Student: The target is an S1 motif domain-containing protein from Streptomyces: MSEFSWPDRSQVPTPEAINRSWPSTVAALPLGSHVSGRVVARQPFGVFLLIDGVSNALGLAEITAMPHHMELPAMGAVAGEVIWHADRNRQVKIRLDEWALPNSSRLGTTGCATTAPDPSGNNGE

The starting nanobody, numbered sequentially, is: QVQLQESGGGLVQAGGSLRLSCAASGRTSGLVLMGWFRQAPGKEREFVAAVNFTRGKTYNADSVKGRFTISRDNAKNTVSLQMNSLKPEDTAVYYCAALFRGVRPDATDFYWGQGTQVTVSS

Backbone model:
């Protein structure tokens, strides 16, 4: 199995469903919301998530929000905070709980929400 | 903004070698990740290799481990991909990719190059 891949099409909403539901997704997941979900694919730039309770959302936890000393999470259950709505790619940007320091936010003060490429290689360009 | 300039693609016999290079211009700071993806006809673009500039770690897809080596070049914001023991299945358009830390929350910080063709004949 490849360590890095795009999300399996059978495991994530179709692009059409994501696009159609985007206003509802944004309304259901305001910035600062705490969510749970699971990692369904890993890439060097971050991990793709399904978000519990929001079936047509695609989440992305990018390494720009990850502390320098940490590794990408494994596949499976995660939780985090919604930090951005990436309109171009219709992605909900998440900062994982393990990436937030218990007593400090100094490491996470820069480089918030960014756009990641989709499986076709188009980064909303 | 950022432009990614690729070079080094071409035609090579199976078992041969090529070296790809990519340089990012337009920004001199904030680079987090730089590397290569590839796309064969009818397939999705797939990860090949990357350097995480923040952590200094390199990554390789399983299909190229032991054959391809990514490294930072002497020039700033430049990476090279040394491709050895090439196989026909390595035939693809190779795209440089770069992720920069955003200055603004709504800015696009992920960039693709235009691609360079690598063709491996048997």
């Amino acid at each position: 199995m490849s360590e890095f891949s795009w999300p399996d099409r059978s495991q994530v909403p179709t692009p059409e469903a994501i696009n159609r539901s985007w206003p509802s997704t944004v309304a259901a997941l305001p910035l600062g919301s705490h969510v749970s979900g699971r990692v369904v694919a890993r890439q060097p730039f971050g991990v793709f998530l399904l978000i519990d309770g929001v079936s047509n959302a695609l989440g992305l936890a990018e390494i720009t929000a990850m502390p320098h000393h940490m590794e990408l999470p494994a596949m499976g259950a995660v939780a985090g905070e919604v930090i951005w709505h990436a309109d171009r790619n219709r992605q909900v940007k998440i900062r994982l709980d393990e990436w937030a320091l218990p007593n400090s936010s100094r490491l996470g003060t820069t480089g918030c929400a960014t756009t990641a490429p989709d499986p076709s290689g188009n980064n909303g360009e | 903004q950022v432009q990614l300039q690729e070079s080094g693609g071409g035609l090579v016999q199976a078992g041969g070698s090529l070296r790809l290079s990519c340089a990012a211009s337009g920004r001199t700071s904030g680079l987090v990740l730089m590397g290569w993806f590839r796309q064969a006809p009818g397939k999705e673009r797939e990860f090949v290799a990357a350097v995480n500039f923040t952590r200094g770690k390199t990554y390789n897809a399983d299909s190229v481990k032991g054959r391809f080596t990514i490294s930072r070049d002497n020039a700033k914001n430049t990476v090279s991909l040394q491709m050895n023991s090439l196989k026909p299945e390595d035939t693809a358009v190779y795209y440089c990719a770069a992720l920069f830390r955003g200055v603004r929350p709504d800015a696009t910080d992920f960039y693709w190059g235009q691609g360079t063709q690598v063709t491996v004949s048997s």

All structures and binding effects here are computed, not measured.

What do p.Tyr59Arg in CDR2 and p.Asp109Glu in CDR3 do?

Tutor: The pair ranks lower, so the start remains the running best. Arg59 keeps tyrosine's packing on target Phe4 and adds a salt bridge to target Glu71. However, Glu109 loses aspartate's contact with target Thr114, and binder Ala50 leaves target Pro44. These losses may outweigh the bridge.

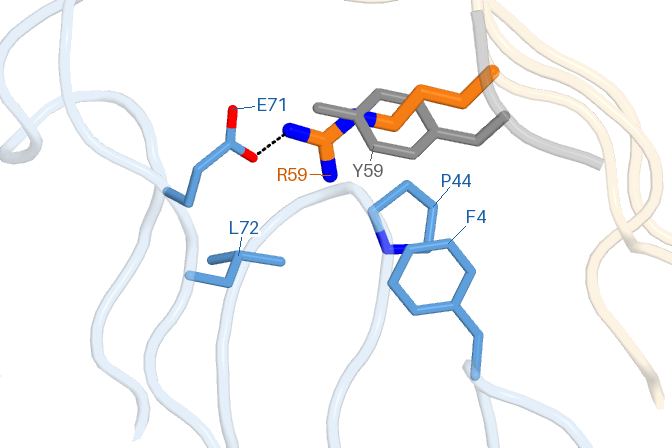
The p.Tyr59Arg site with target Phe4, Pro44 and Glu71, showing the old side chain in gray, the new in orange and the target in blue. Each close-up shows one of several predicted models, with close polar atoms joined by dashes; the text counts only contacts that most of the models share.

Student: How about p.Asn52Asp in CDR2 with p.Ala107Val in CDR3?

Tutor: These are expected to enhance affinity, and both carry forward. Residue 52 only grazes target Ile63 either way. Ala107 made little contact, whereas valine packs against target Ile83 and Trp84, a plausible hydrophobic gain. The pose also shifts, letting binder Arg55 hydrogen-bond to the target backbone at Ile63 and Met66.

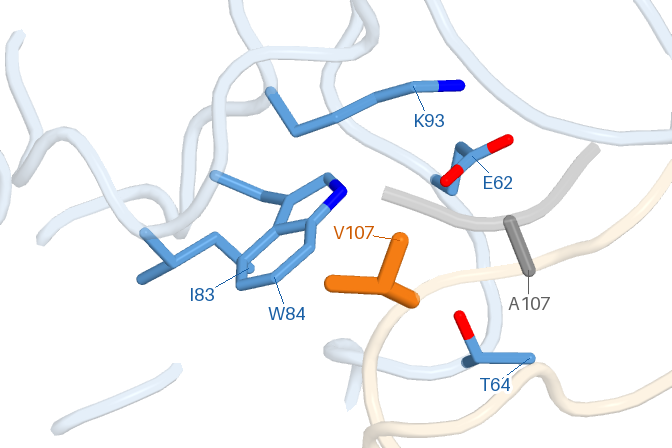
The p.Ala107Val site with target Ile83 and Trp84, the old binder overlaid on the new pose.

Student: And p.Gly56Asn in CDR2 with p.Asp106Gln in CDR3?

Tutor: This design ranks higher and becomes the running best. Neither residue at 56 makes steady contact. Asp106 touched target Thr64 and Ala65 and formed a salt bridge with target Arg95; in a shifted pose, neutral Gln106 lies against target Ile83 and Trp84. Binder Thr108 gains a hydrogen bond to target Lys93. Neither substitution can be credited alone.

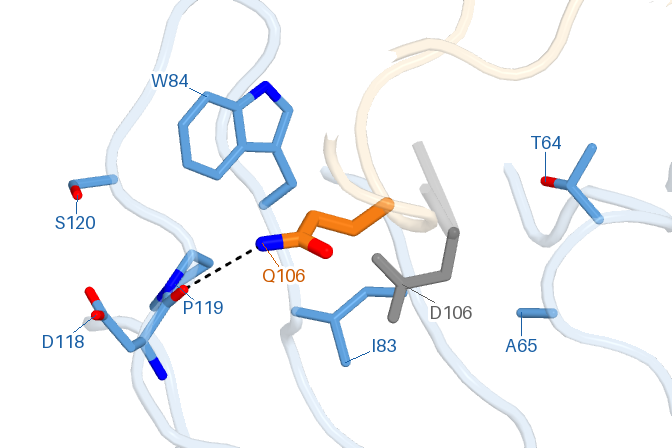
The p.Asp106Gln site with target Thr64, Ala65, Ile83 and Trp84.

Student: What comes of p.Val107Leu with p.Thr108Asp?

Tutor: Predicted affinity is about unchanged, and neither is kept. Leu107 loses valine's contact with target Trp84. Thr108 hydrogen-bonded to target Glu62 and Lys93; aspartate bonds to target Thr64 instead and puts negative charge beside Glu62. New packing by binder Leu33 and Leu99 on target Phe45 may compensate.

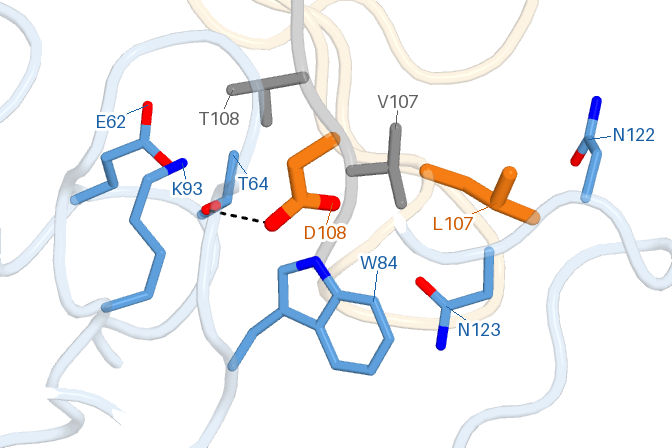
The p.Thr108Asp and p.Val107Leu sites with target Glu62, Thr64, Trp84 and Lys93.

Student: What about p.Lys57Gln in CDR2 with p.Val107Ile?

Tutor: They are expected to hurt, so both are dropped. Uncharged Gln57 cannot keep lysine's salt bridge to target Glu71, and Ile107 leaves target Trp84 as the pose moves. Since 107 lost that contact in the previous trial without a net cost, the missing bridge is the likelier cause.

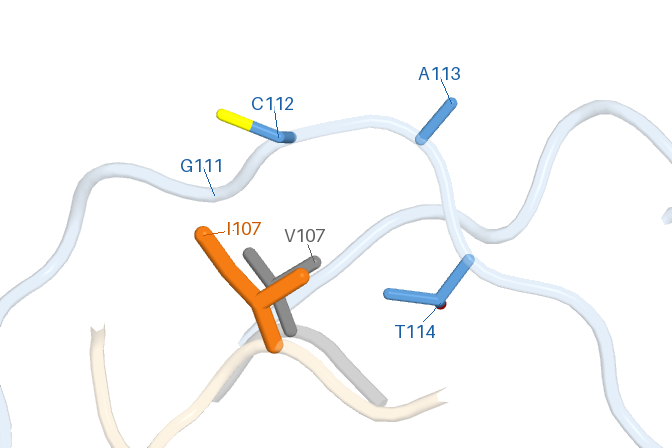
The p.Val107Ile site with target Gly111 through Thr114, the old binder overlaid on the new pose.

Student: How does p.Leu33His in CDR1 fare with p.Thr108Trp?

Tutor: The design ranks far lower and is discarded. No reliable pose emerges, so the new contacts are unknown. Leu33 lay against target Pro44 and Ile63, which may suit polar histidine poorly, and tryptophan may be too bulky for threonine's place beside target Glu62 and Thr64.

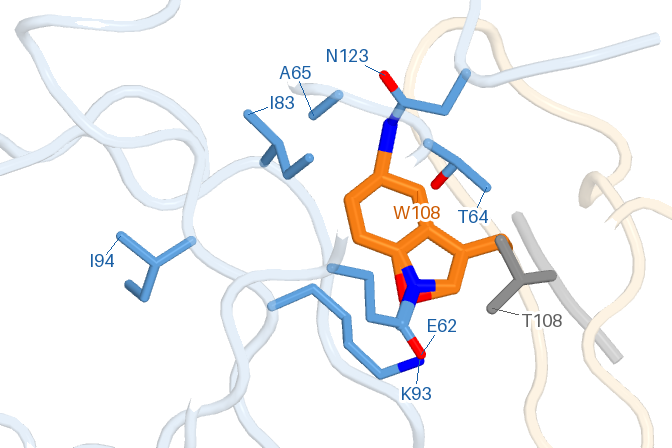
The p.Thr108Trp site with target Glu62, Thr64 and Lys93.

Student: And p.Arg55Tyr in CDR2 with p.Phe110Tyr in CDR3?

Tutor: These are predicted to destabilize the complex and are not retained. Tyr55 packs on and hydrogen-bonds to target His68, but gives up arginine's bonds to the target backbone at Ile63 and Met66. Tyr110 keeps phenylalanine's contact with target Phe45 and adds others, including a hydrogen bond to target Glu62, while binder Thr108 loses its bond to target Lys93. The additions apparently fail to cover the losses.

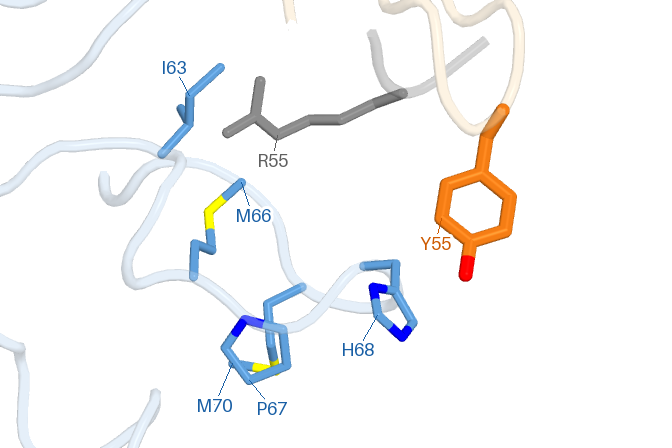
The p.Arg55Tyr site with target Ile63, Met66 and His68.

Student: What happens with p.Thr108Ala and p.Phe110Leu?

Tutor: They are predicted to stabilize the complex, giving a new running best. Ala108 gives up threonine's hydroxyl and its bond to target Lys93, but binds target Glu62 through its backbone and still rests on target Thr64. Leu110, like phenylalanine, packs on target Phe45. The smaller side chains may let CDR3 settle closer, since binder Leu99 now meets target Phe45 and Ile63.

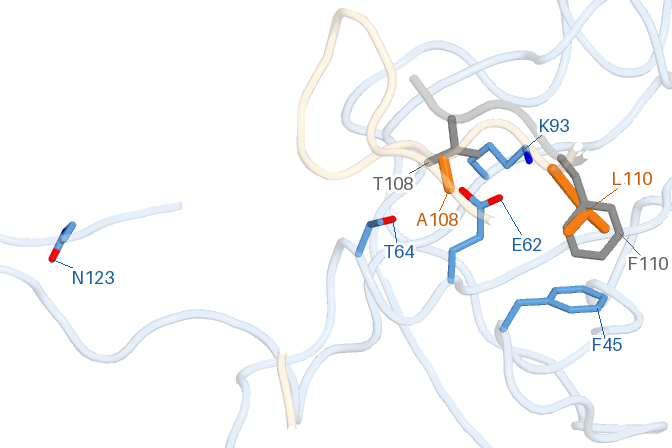
The p.Thr108Ala and p.Phe110Leu sites with target Phe45, Glu62, Thr64 and Lys93.

Student: What do p.Gln106Gly and p.Ala108Gly do?

Tutor: The ranking hardly moves, so the running best stands. In that design's model, Gln106 contacts target Thr64, Ala65 and Arg95. Gly106 loses the Arg95 bond, but the glycines make backbone hydrogen bonds with target Glu62, Thr64 and Ala65. This suggests that the main chain does much of the work here.

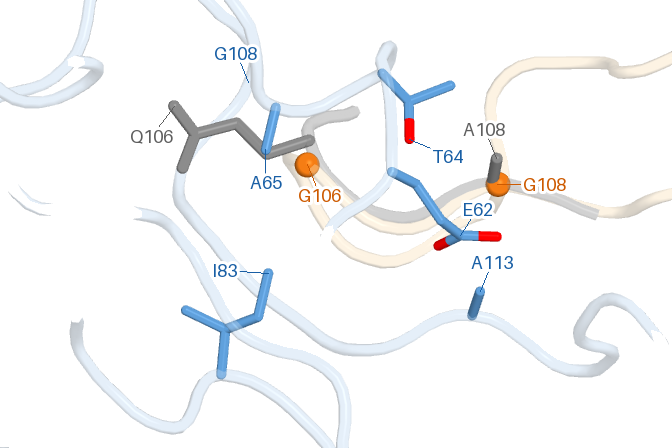
The p.Gln106Gly and p.Ala108Gly sites with target Glu62, Thr64 and Ala65, the old binder overlaid on the new pose.

Student: How about p.Leu99Val in CDR3 with p.Ala108Gln?

Tutor: They are expected to be roughly neutral and are left out. The shorter Val99 loses leucine's packing on target Phe45 and Ile63. Gln108 keeps the backbone bond to target Glu62 and reaches Phe45 itself, perhaps offsetting that loss.

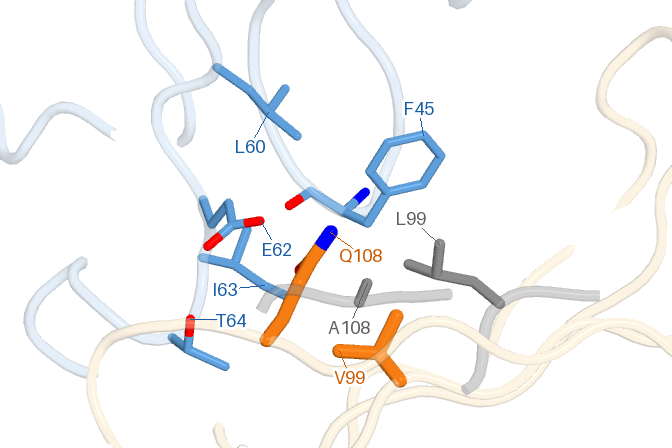
The p.Ala108Gln and p.Leu99Val sites with target Phe45, Glu62, Ile63 and Thr64.

Student: And p.Thr54Val in CDR2 with p.Gln106Gly?

Tutor: This ranks about level, and neither carries forward. Valine, similar in shape to threonine, packs on target His68 as before. Gly106 again loses target Arg95 but keeps its backbone bond to target Thr64, so glutamine's side chain seems dispensable.

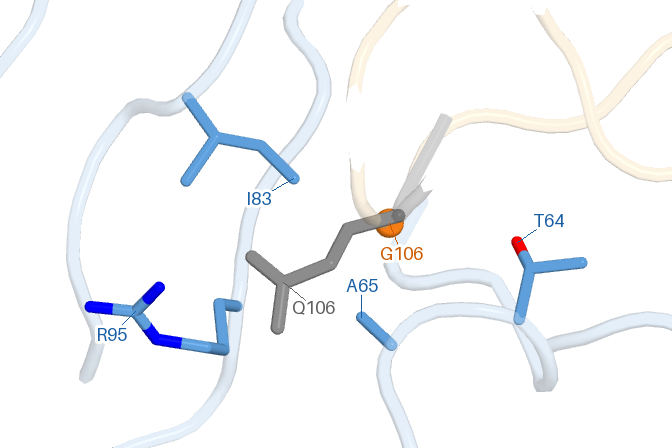
The p.Gln106Gly site with target Thr64, Ala65 and Arg95.

Student: What of p.Arg55Leu with p.Pro105Ser in CDR3?

Tutor: They are expected to reduce affinity and are dropped. Leu55 still touches target His68, but its side chain cannot donate arginine's hydrogen bonds to the target backbone. The pose shifts, and binder Lys57 loses its bridge to target Glu71. Residue 105 makes little contact either way, although losing proline may loosen the loop.

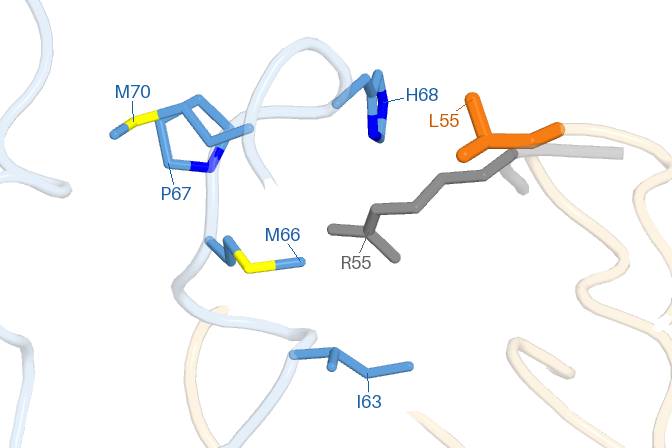
The p.Arg55Leu site with target Ile63, Met66 and His68.

Student: How do p.Ala50Met in CDR2 and p.Ala108Glu fare?

Tutor: They are predicted to destabilize the complex greatly, so neither stays. Met50 packs on target Pro44, as alanine did. Glu108 loses the backbone bond to target Glu62 and brings a like charge close to it. Repulsion is plausible, but Asp108 was tolerated in another setting, so methionine's bulk may also matter.

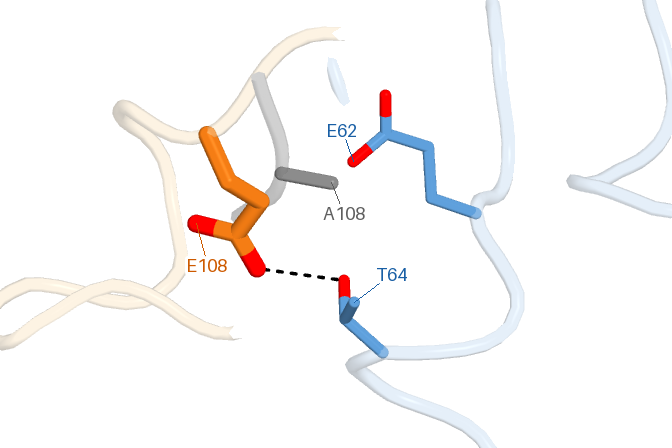
The p.Ala108Glu site with target Glu62 and Thr64.

Student: And p.Gly30Ser in CDR1 with p.Thr54Val?

Tutor: No real change in affinity is expected, and the running best stays. Residue 30 has no steady contact in either form. Val54 again preserves the packing on target His68, suggesting that threonine's hydroxyl is unnecessary.

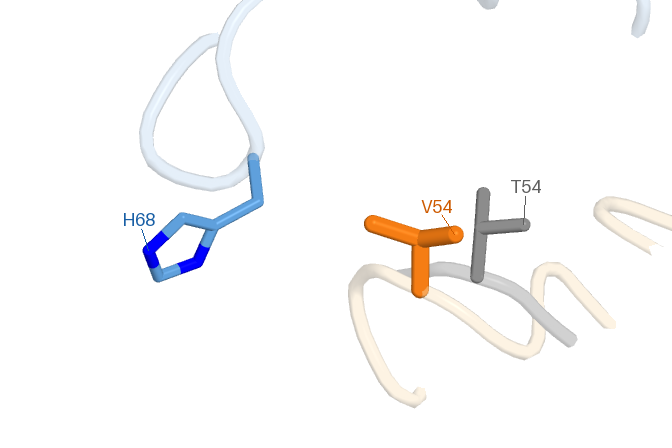
The p.Thr54Val site with target His68.

Student: What about p.Asp52Pro with p.Thr54Pro?

Tutor: The pair ranks lower and is set aside. Pro52 loses aspartate's faint contact with target Ile63, while Pro54 still meets target His68. Binder Arg55, however, stops packing on target Met66 and His68. Two rigid prolines may bend CDR2 unfavorably.

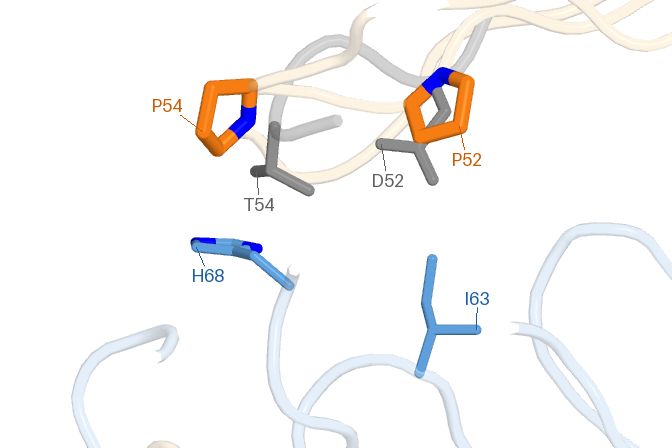
The p.Thr54Pro and p.Asp52Pro sites with target Ile63 and His68.

Student: Which design is best overall?

Tutor: The one carrying p.Asn52Asp, p.Gly56Asn, p.Asp106Gln, p.Ala107Val, p.Thr108Ala and p.Phe110Leu. It ranks far higher than the start, with a confidently predicted interface: QVQLQESGGGLVQAGGSLRLSCAASGRTSGLVLMGWFRQAPGKEREFVAAVDFTRNKTYNADSVKGRFTISRDNAKNTVSLQMNSLKPEDTAVYYCAALFRGVRPQVADLYWGQGTQVTVSS

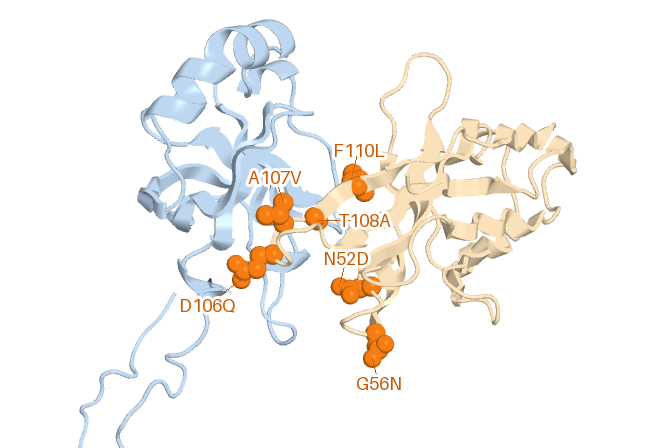
The whole final complex, with the target in pale blue, the binder in pale orange and side chains that differ from the start as orange spheres.

Student: What does this target want from a binder?

Tutor: The predictions favor hydrophobic cover of target Pro44, Phe45 and Ile63, supplied by binder leucines 33, 99 and 110, and valine at binder 107 against target Ile83 and Trp84. Binder aromatics Phe37, Phe47, Tyr59 and Trp112 cover target Phe4 and Trp6.

In CDR2, they favor Arg55 for hydrogen bonds to the target backbone, Lys57 opposite target Glu71, and threonine or valine at 54 against target His68. In CDR3, positions 106 and 108 seem to need backbone access to target Thr64 and Glu62, with alanine favored at 108.

Since substitutions came in pairs, the warnings are tentative: avoid replacing Arg55 or Lys57, putting prolines at both 52 and 54, and especially combining His33 with Trp108 or Met50 with Glu108.